Researcher: A leucine set between two aspartates marks this site on the Halobacterial output domain-containing protein from Halorubellus. The binder is an antibody Fv.

Target, possibly one domain of the protein: MNAPSFEPTFDADDGRYHLECSWDGRDQPGLVVIQAVADVLGRDPLDLEPLQATVDVDALTKLLTRHETPSLLVTFEYADATVTIDRSGSVTIDPD

Starting binder: VH: QVQLVQSGGGVVQPGRSLKLSCLASGYLSPNSWINWVKQRPGRGLEWIGRISPESGRTHYNQDFKDRFTISRDKSKNTLYLQMNSLRPEDTAVYYCARTEKLSPADWGQGTLVTVSS VL: DIQMTQSPSTLSASVGDRVTITCKASENIFFYLSWYQQKPGKAPKLLIYGANYLHTGVPSRFSGSGSGTDFTLTISSLQPDDFATYYCGQTQGGIPTFGQGTKVEVK

Predicted starting complex, target first:
Amino acid sequence: MNAPSFEPTFDADDGRYHLECSWDGRDQPGLVVIQAVADVLGRDPLDLEPLQATVDVDALTKLLTRHETPSLLVTFEYADATVTIDRSGSVTIDPD
Amino acid sequence: QVQLVQSGGGVVQPGRSLKLSCLASGYLSPNSWINWVKQRPGRGLEWIGRISPESGRTHYNQDFKDRFTISRDKSKNTLYLQMNSLRPEDTAVYYCARTEKLSPADWGQGTLVTVSS
Amino acid sequence: DIQMTQSPSTLSASVGDRVTITCKASENIFFYLSWYQQKPGKAPKLLIYGANYLHTGVPSRFSGSGSGTDFTLTISSLQPDDFATYYCGQTQGGIPTFGQGTKVEVK
Repeated sequence: MNAPSFEPTFDADDGRYHLECSWDGRDQPGLVVIQAVADVLGRDPLDLEPLQATVDVDALTKLLTRHETPSLLVTFEYADATVTIDRSGSVTIDPD
Repeated sequence: QVQLVQSGGGVVQPGRSLKLSCLASGYLSPNSWINWVKQRPGRGLEWIGRISPESGRTHYNQDFKDRFTISRDKSKNTLYLQMNSLRPEDTAVYYCARTEKLSPADWGQGTLVTVSS
Repeated sequence: DIQMTQSPSTLSASVGDRVTITCKASENIFFYLSWYQQKPGKAPKLLIYGANYLHTGVPSRFSGSGSGTDFTLTISSLQPDDFATYYCGQTQGGIPTFGQGTKVEVK
């Protein structure tokens, strides 16, 4: 059940794609973002621009994994999508 | 959970063609890309190209693009490597491998191709 | 193409040794670096992805470090099962390239 392939699920109510992850060291935020955005856009994940050109992946990972309170929500644009990610493991992808 | 089972290798004469198969069994996500990789005896790994099983789109290493073609039969969950105008330096083990976590991750068992007179 | 250079090409070690293999990229590949183990007659097996993340089922004695151009694979205490050839591979820019390999053999 802990499949490395994280397929986002479309929610017709909000028109966005969602997946749930765990930041306990098994799911890496940077890799999840790249794979999930590629899945939503139907693109080769290796053809997307490097995520590090858009966001500091180390900083993002620290924000999501090392502080337990307060709650944190990070939103940024990557490739042709808007990504929202939080400490609970919720990832939302809104394609452009 | 994805297994890649390869077939189609063998011994062929220079100038001939050969088509290698890579059967994907188990769940293959629509956006999983399958790579083909060459390994000459006693040598390292050389990427040939990859294909989307869903769309059939391909990306090639320029060194192989003029003689090698990657394709798929979606109804059979099978990827193919068509190798034309084979040369002795094409003697190698050929692998298919699924991209996961930005890397070729799940590898088939490899298919030996020997090109000799 | 991005060139990957591994060091050393061959390494002799004993069970229990700490083994370090390095990989240098000719240009910035960020974290798009993986490590593979290959035994004779077998397919490569993914050990480390994203420079330092351990692939499922890989023993914790394996670890990766580095980013940008300089990367390291470490085996903290070599086991008999670890005698093999190791490759680094990169996928930045969509064209994978691999190091030439490091053979870890019995001393």

Where do they meet?

Modeller: All structures and effects on binding here are computed estimates, not measurements. Numbering is sequential along each chain; HC and LC mark heavy and light chain residues, and the rest are the target's. That leucine, Leu46, forms a hydrophobic patch with Leu31 and Ile34, covered by HC Leu102 and partly by LC Phe31. Its neighbors Asp44 and Asp47 form salt bridges with HC Arg50.

Researcher: What do HC L102T and LC Y53W do?

Modeller: Predicted affinity decreases sharply, with no reliable binding arrangement. Threonine may be too small and polar for the patch beneath CDR-H3, but tryptophan also enlarges the CDR-L2 ring resting on Gln28.

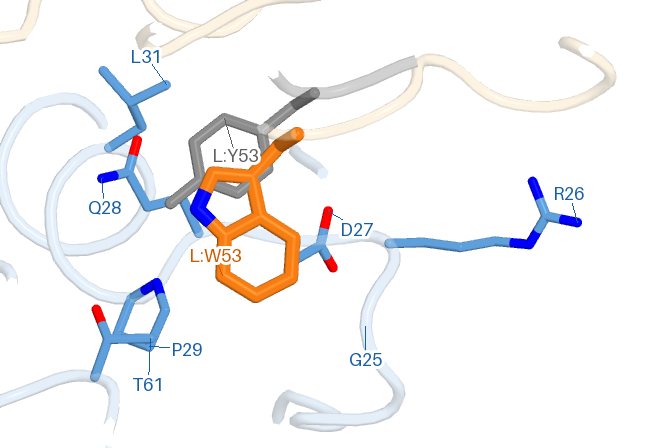
LC Y53W near Gln28 and Leu31, with the old side chain gray, the new orange and target residues blue. Only one of the repeated predictions is pictured each time, with dashes for its possible hydrogen bonds; only those that persist from model to model count as bonds in the text.

Researcher: And HC K101R with LC Q92L?

Modeller: This design ranks higher and becomes the best design so far. In CDR-H3, lysine only grazed Leu31 and Gln35, whereas the longer arginine lies against Phe6 and forms a salt bridge with Asp27. LC Leu92 in CDR-L3 settles onto Pro50, which glutamine hardly reached, and HC Arg57 pairs with Asp47. Either substitution could contribute.

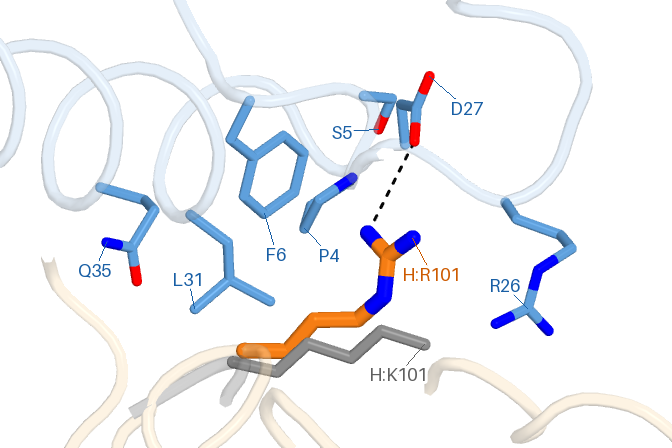
HC K101R near Phe6 and Asp27.

Researcher: Building on that, HC R101I and LC H55P?

Modeller: They are expected to reduce affinity. Isoleucine keeps Phe6 and adds Leu31 but cannot pair with Asp27, a plausible cost. LC position 55 stays peripheral, brushing Met1 instead of Arg26.

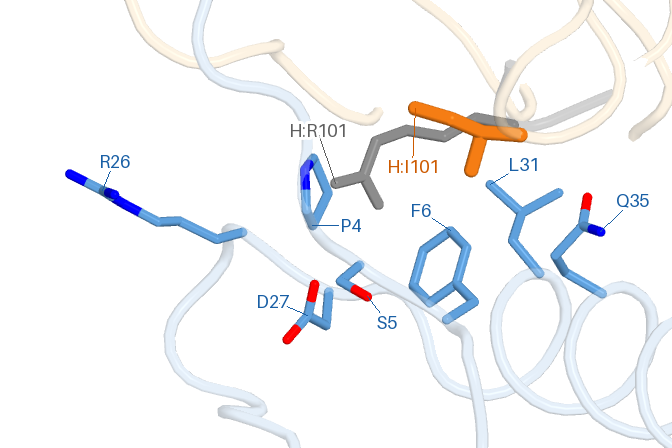
HC R101I near Phe6, Asp27 and Leu31.

Researcher: What about LC F31L, Y53R and L54M?

Modeller: The trio is computed to be strongly unfavorable, leaving the docking uncertain. The CDR-L1 phenylalanine spanned Gln28, Gly30, Leu31, Ile34 and Val57, perhaps too broad a surface for leucine. The ring on Gln28 also goes, while LC Leu54 merely skirted Arg26.

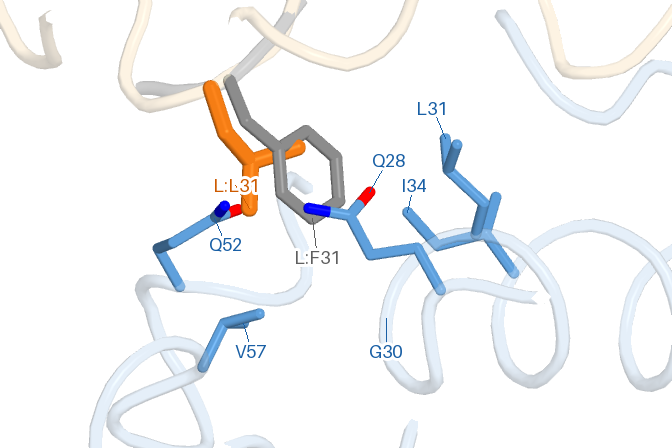
LC F31L laid onto the earlier pose, near Leu31, Ile34 and Val57.

Researcher: How do HC P30L, H59D and L102I fare?

Modeller: They rank far lower. HC His59 in CDR-H2 hydrogen-bonded to Asp44 and Asp47; aspartate loses both and is probably repelled. HC Ile102 holds Leu31 and Leu46 but not Ile34, and HC position 30 loses its faint contact with Glu7.

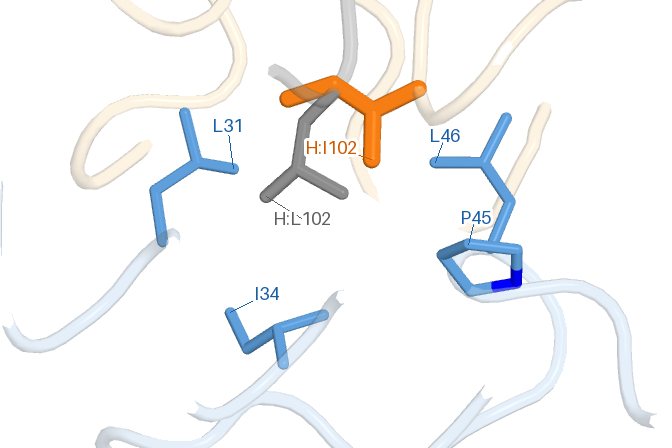
HC L102I near Leu31, Ile34 and Leu46.

Researcher: Suppose we combine HC Y27E with LC Y53K and G94A?

Modeller: That is predicted to destabilize the complex severely, and no dependable structure emerges. HC Tyr27 lay against Pro4 and hydrogen-bonded to Glu7, which could repel glutamate. LC Tyr53 covered Gln28, and LC Gly94 made a backbone hydrogen bond with Leu46 that may need glycine's flexibility.

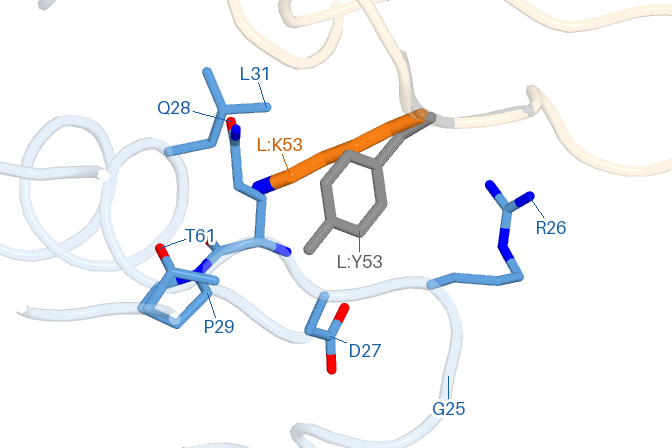
LC Y53K laid onto the earlier pose, near Asp27 and Gln28.

Researcher: HC H59F and LC G50D?

Modeller: Predicted affinity falls steeply, without a clear docking. Phenylalanine cannot make histidine's hydrogen bonds to the aspartates, and a charge replaces a glycine lying close to Gln28 and hydrophobic Leu31.

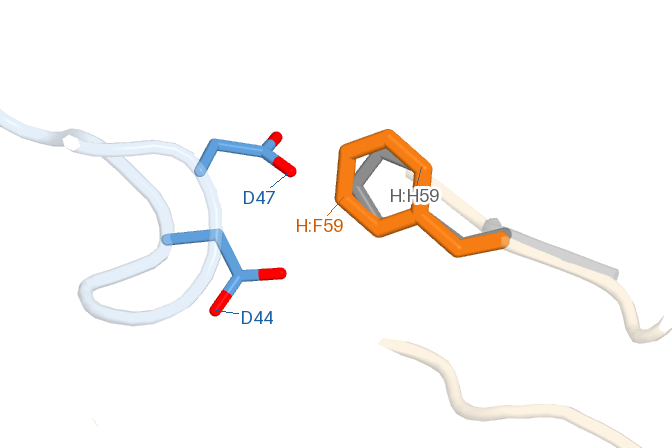
HC H59F laid onto the earlier pose, near Asp44 and Asp47.

Researcher: What happens with HC L102F and LC G94V?

Modeller: The design ranks much lower and has no trustworthy placement. Both add bulk where the old residues met Leu46, so crowding is a reasonable guess.

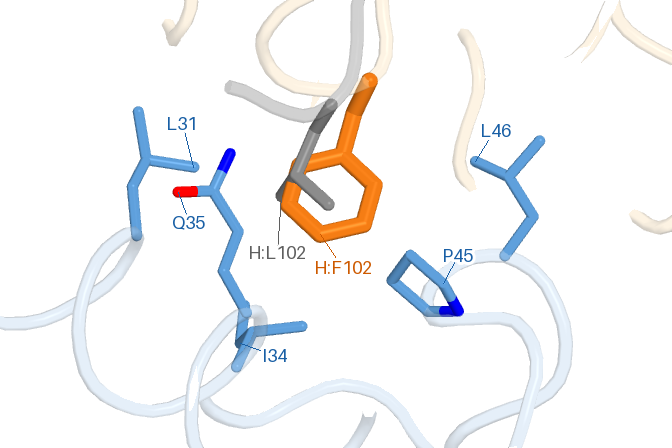
HC L102F near Leu31, Ile34 and Leu46.

Researcher: And HC S29P with HC L102I?

Modeller: These are expected to enhance affinity, and both carry forward. Isoleucine now preserves leucine's contacts with Leu31, Ile34 and Leu46, while proline in CDR-H1 largely withdraws from Glu7. HC Asn31 gains Gly42, and HC Arg101 gains Leu31 and a backbone hydrogen bond to Gln35. The loops may seat better, though neither substitution is isolated.

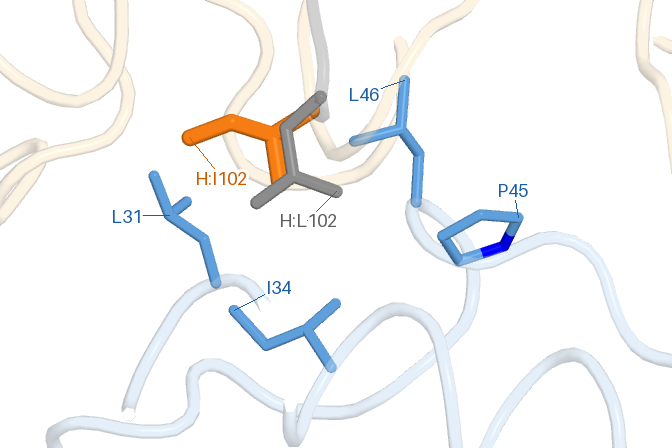
HC L102I against Leu31, Ile34 and Leu46.

Researcher: What about HC T99S with LC F30Y and A51I?

Modeller: Predicted affinity is essentially unchanged, so they are not kept. The binder shifts: LC position 30 moves from Pro50 and Gln52 to Gln52, Val57 and Asp58. LC Ile51 newly grazes Gln28, and HC position 99 remains out of contact. LC Asn28 gains a hydrogen bond to Asp58, perhaps offsetting those CDR-H1 loses to Glu7, Ala38 and Asp39.

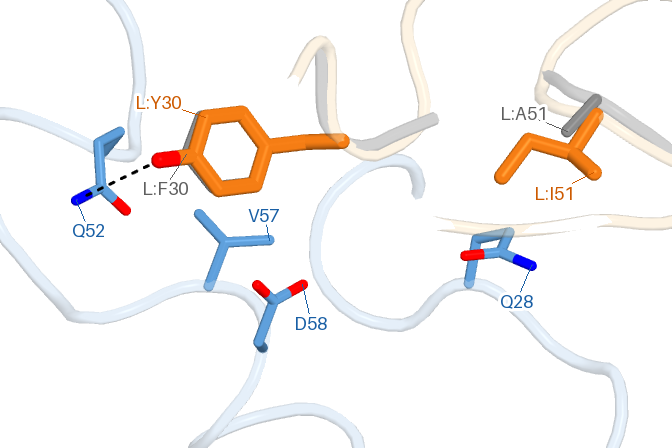
LC F30Y and A51I near Gln28, Gln52, Val57 and Asp58, with the old binder laid onto the new pose.

Researcher: HC R57G and LC F31V?

Modeller: The pair is computed to be unfavorable. Glycine forfeits the Asp47 salt bridge. Valine, apparently too short, loses the ring's contacts with Leu31, Ile34 and Val57 and only brushes Gln52.

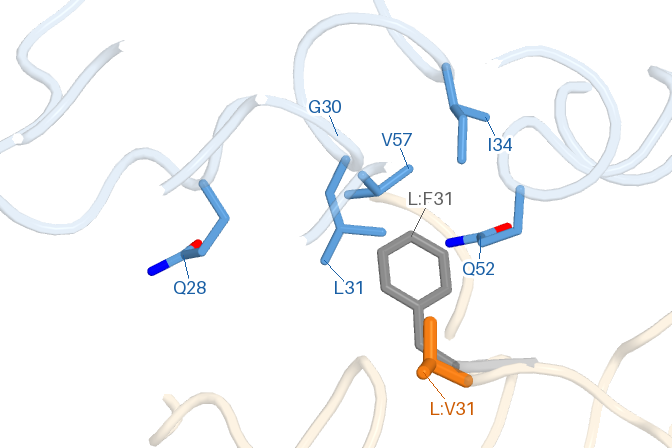
LC F31V near Leu31, Ile34, Gln52 and Val57.

Researcher: How about HC T99S and LC A51I with LC P96G?

Modeller: Predicted affinity increases, making this the best design so far. HC Ser99 and LC Ile51 come just within reach of Asp44 and Gln28, while LC position 96 has no lasting contact before or after. The binder again shifts and sheds those CDR-H1 hydrogen bonds, but HC Asn31 meets Arg43 and HC Trp33 meets Asp47, though HC Arg57 nears the like-charged Arg43. Glycine might let CDR-L3 adjust, but keeping LC Phe30 also distinguishes this from the similar, neutral design.

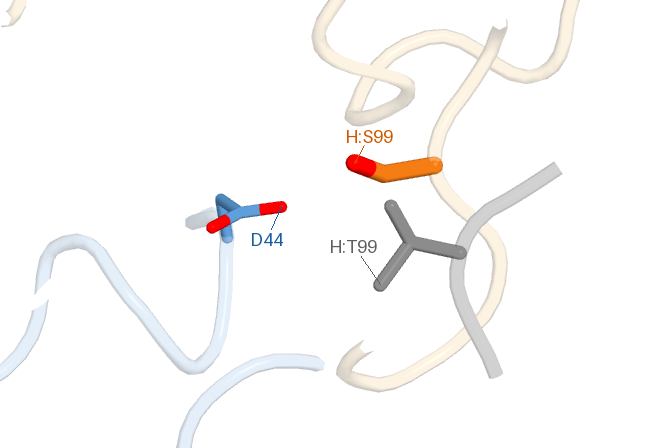
HC T99S near Asp44.

Researcher: From there, LC F30I and F31G?

Modeller: They are expected to reduce affinity greatly, and the docking becomes unreliable. LC Phe30 covered Gln52, Val57 and Asp58, and LC Phe31 the Leu31 patch. Losing both rings probably strips away much of the hydrophobic contact.

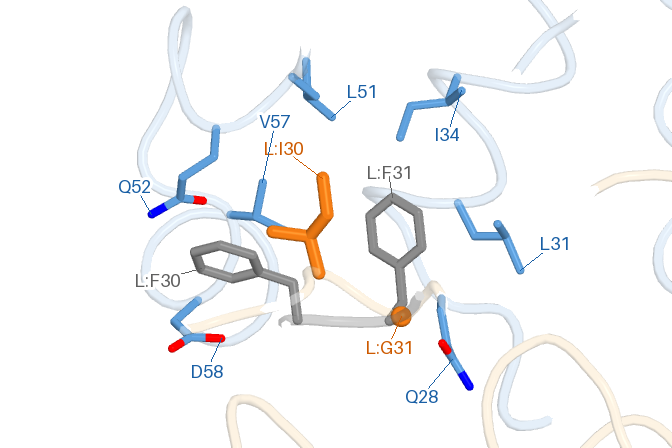
LC F30I and F31G near Leu31, Ile34, Gln52 and Val57.

Researcher: And LC F31G, I51N and N52H?

Modeller: This ranks far lower, with no credible arrangement. Glycine leaves nothing to cover the patch. LC Ile51 was marginal, but LC Asn52 lay against Met1 and hydrogen-bonded to the backbones of Met1 and Arg26, a fit histidine may disturb.

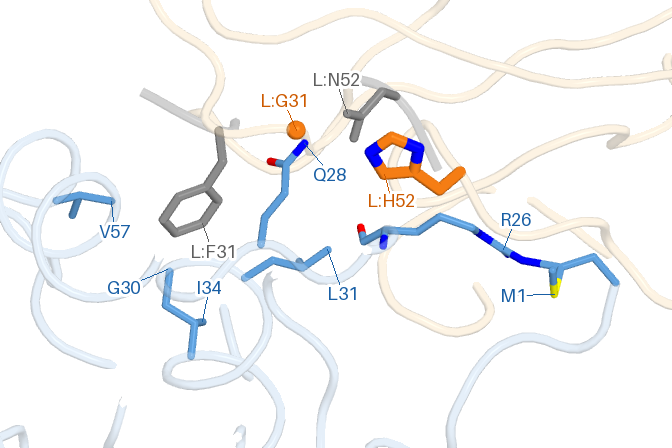
LC F31G and N52H near Met1, Arg26 and Leu31.

Researcher: What do HC R101K and LC G94F give?

Modeller: A large predicted destabilization and an unresolved docking. Arginine rested on Phe6 and Gln35, and glycine just reached Leu46. The starting design accommodated lysine, so the bulky phenylalanine is the likelier cause.

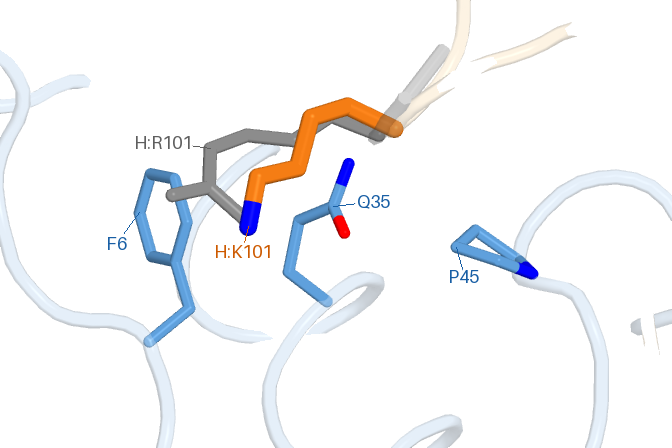
HC R101K near Phe6 and Gln35.

Researcher: HC R57H with LC F30D and N52Q?

Modeller: Computed affinity decreases markedly, with no convincing complex. Histidine, mostly neutral, would ease repulsion from Arg43 but weaken pairing with Asp47. Aspartate replaces a ring beside the negative Asp58, and glutamine may overreach at Met1 and Arg26.

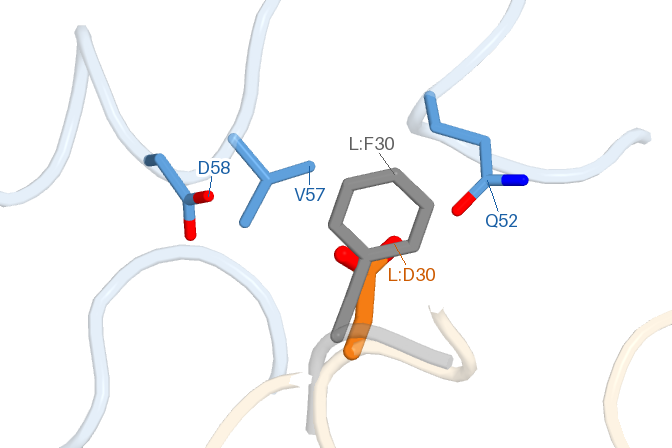
LC F30D near Gln52, Val57 and Asp58.

Researcher: What about LC F31Y and N52T?

Modeller: They are computed to be very unfavorable, and the placement is again doubtful. Tyrosine keeps the ring but may bury a hydroxyl by Leu31 and Ile34. Threonine also removes the amide near Arg26, so the cause is unclear.

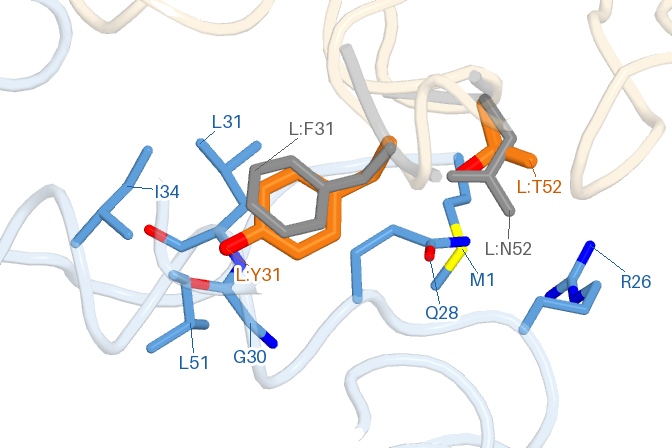
LC F31Y and N52T laid onto the earlier pose, near Met1, Arg26, Leu31 and Ile34.

Researcher: And HC R101F with LC F30Y and G96P?

Modeller: The design ranks much lower. HC Phe101 keeps Phe6 and Gln35 and adds Leu31, while LC Tyr30 retains Gln52 but trades Val57 and Asp58 for Pro50. The restored proline makes no steady contact. HC Asn31 loses Arg43 and HC Trp33 loses Asp47, suggesting that the earlier shift is partly undone.

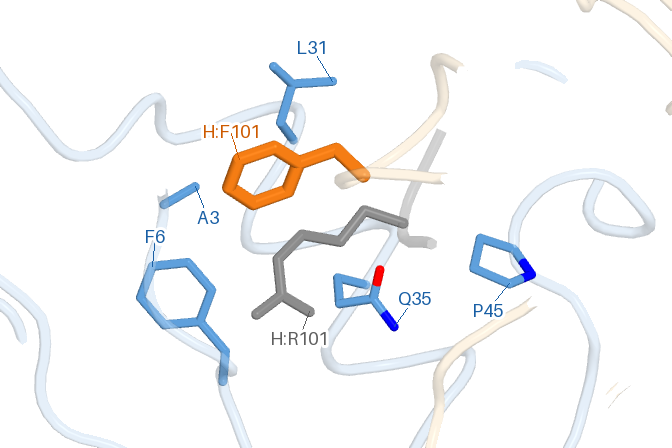
HC R101F near Phe6, Leu31 and Gln35.

Researcher: Which design is best overall, and what does this target want?

Modeller: The one carrying HC S29P, T99S, K101R and L102I with LC A51I, Q92L and P96G. It ranks far above the start, and its predicted interface is confident.

Its sequence: VH: QVQLVQSGGGVVQPGRSLKLSCLASGYLPPNSWINWVKQRPGRGLEWIGRISPESGRTHYNQDFKDRFTISRDKSKNTLYLQMNSLRPEDTAVYYCARSERISPADWGQGTLVTVSS VL: DIQMTQSPSTLSASVGDRVTITCKASENIFFYLSWYQQKPGKAPKLLIYGINYLHTGVPSRFSGSGSGTDFTLTISSLQPDDFATYYCGQTLGGIGTFGQGTKVEVK

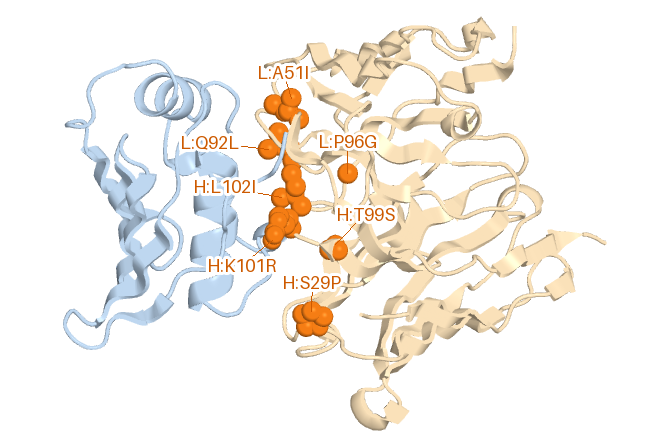
The final complex, target pale blue and binder pale orange, with side chains that differ from the start as orange spheres.

Modeller: Substitutions came in groups, so individual preferences are inferences. The predictions favor covering Leu31, Ile34 and Leu46 with phenylalanine at LC position 31 and isoleucine or leucine at HC position 102, with LC Phe30 over Val57. Asp44 and Asp47 suit positive charges and hydrogen-bond donors: HC Arg50, Arg57 and His59. HC Arg101 fits against Phe6 and Gln35, while LC Asn52 and Tyr53 engage the N-terminus and the loop from Arg26 to Gln28. Glycine is favored at LC position 94 and possibly 96. The predictions argue against acidic side chains facing the target's carboxylates, shrinking the CDR-L1 rings and adding bulk beside Leu46.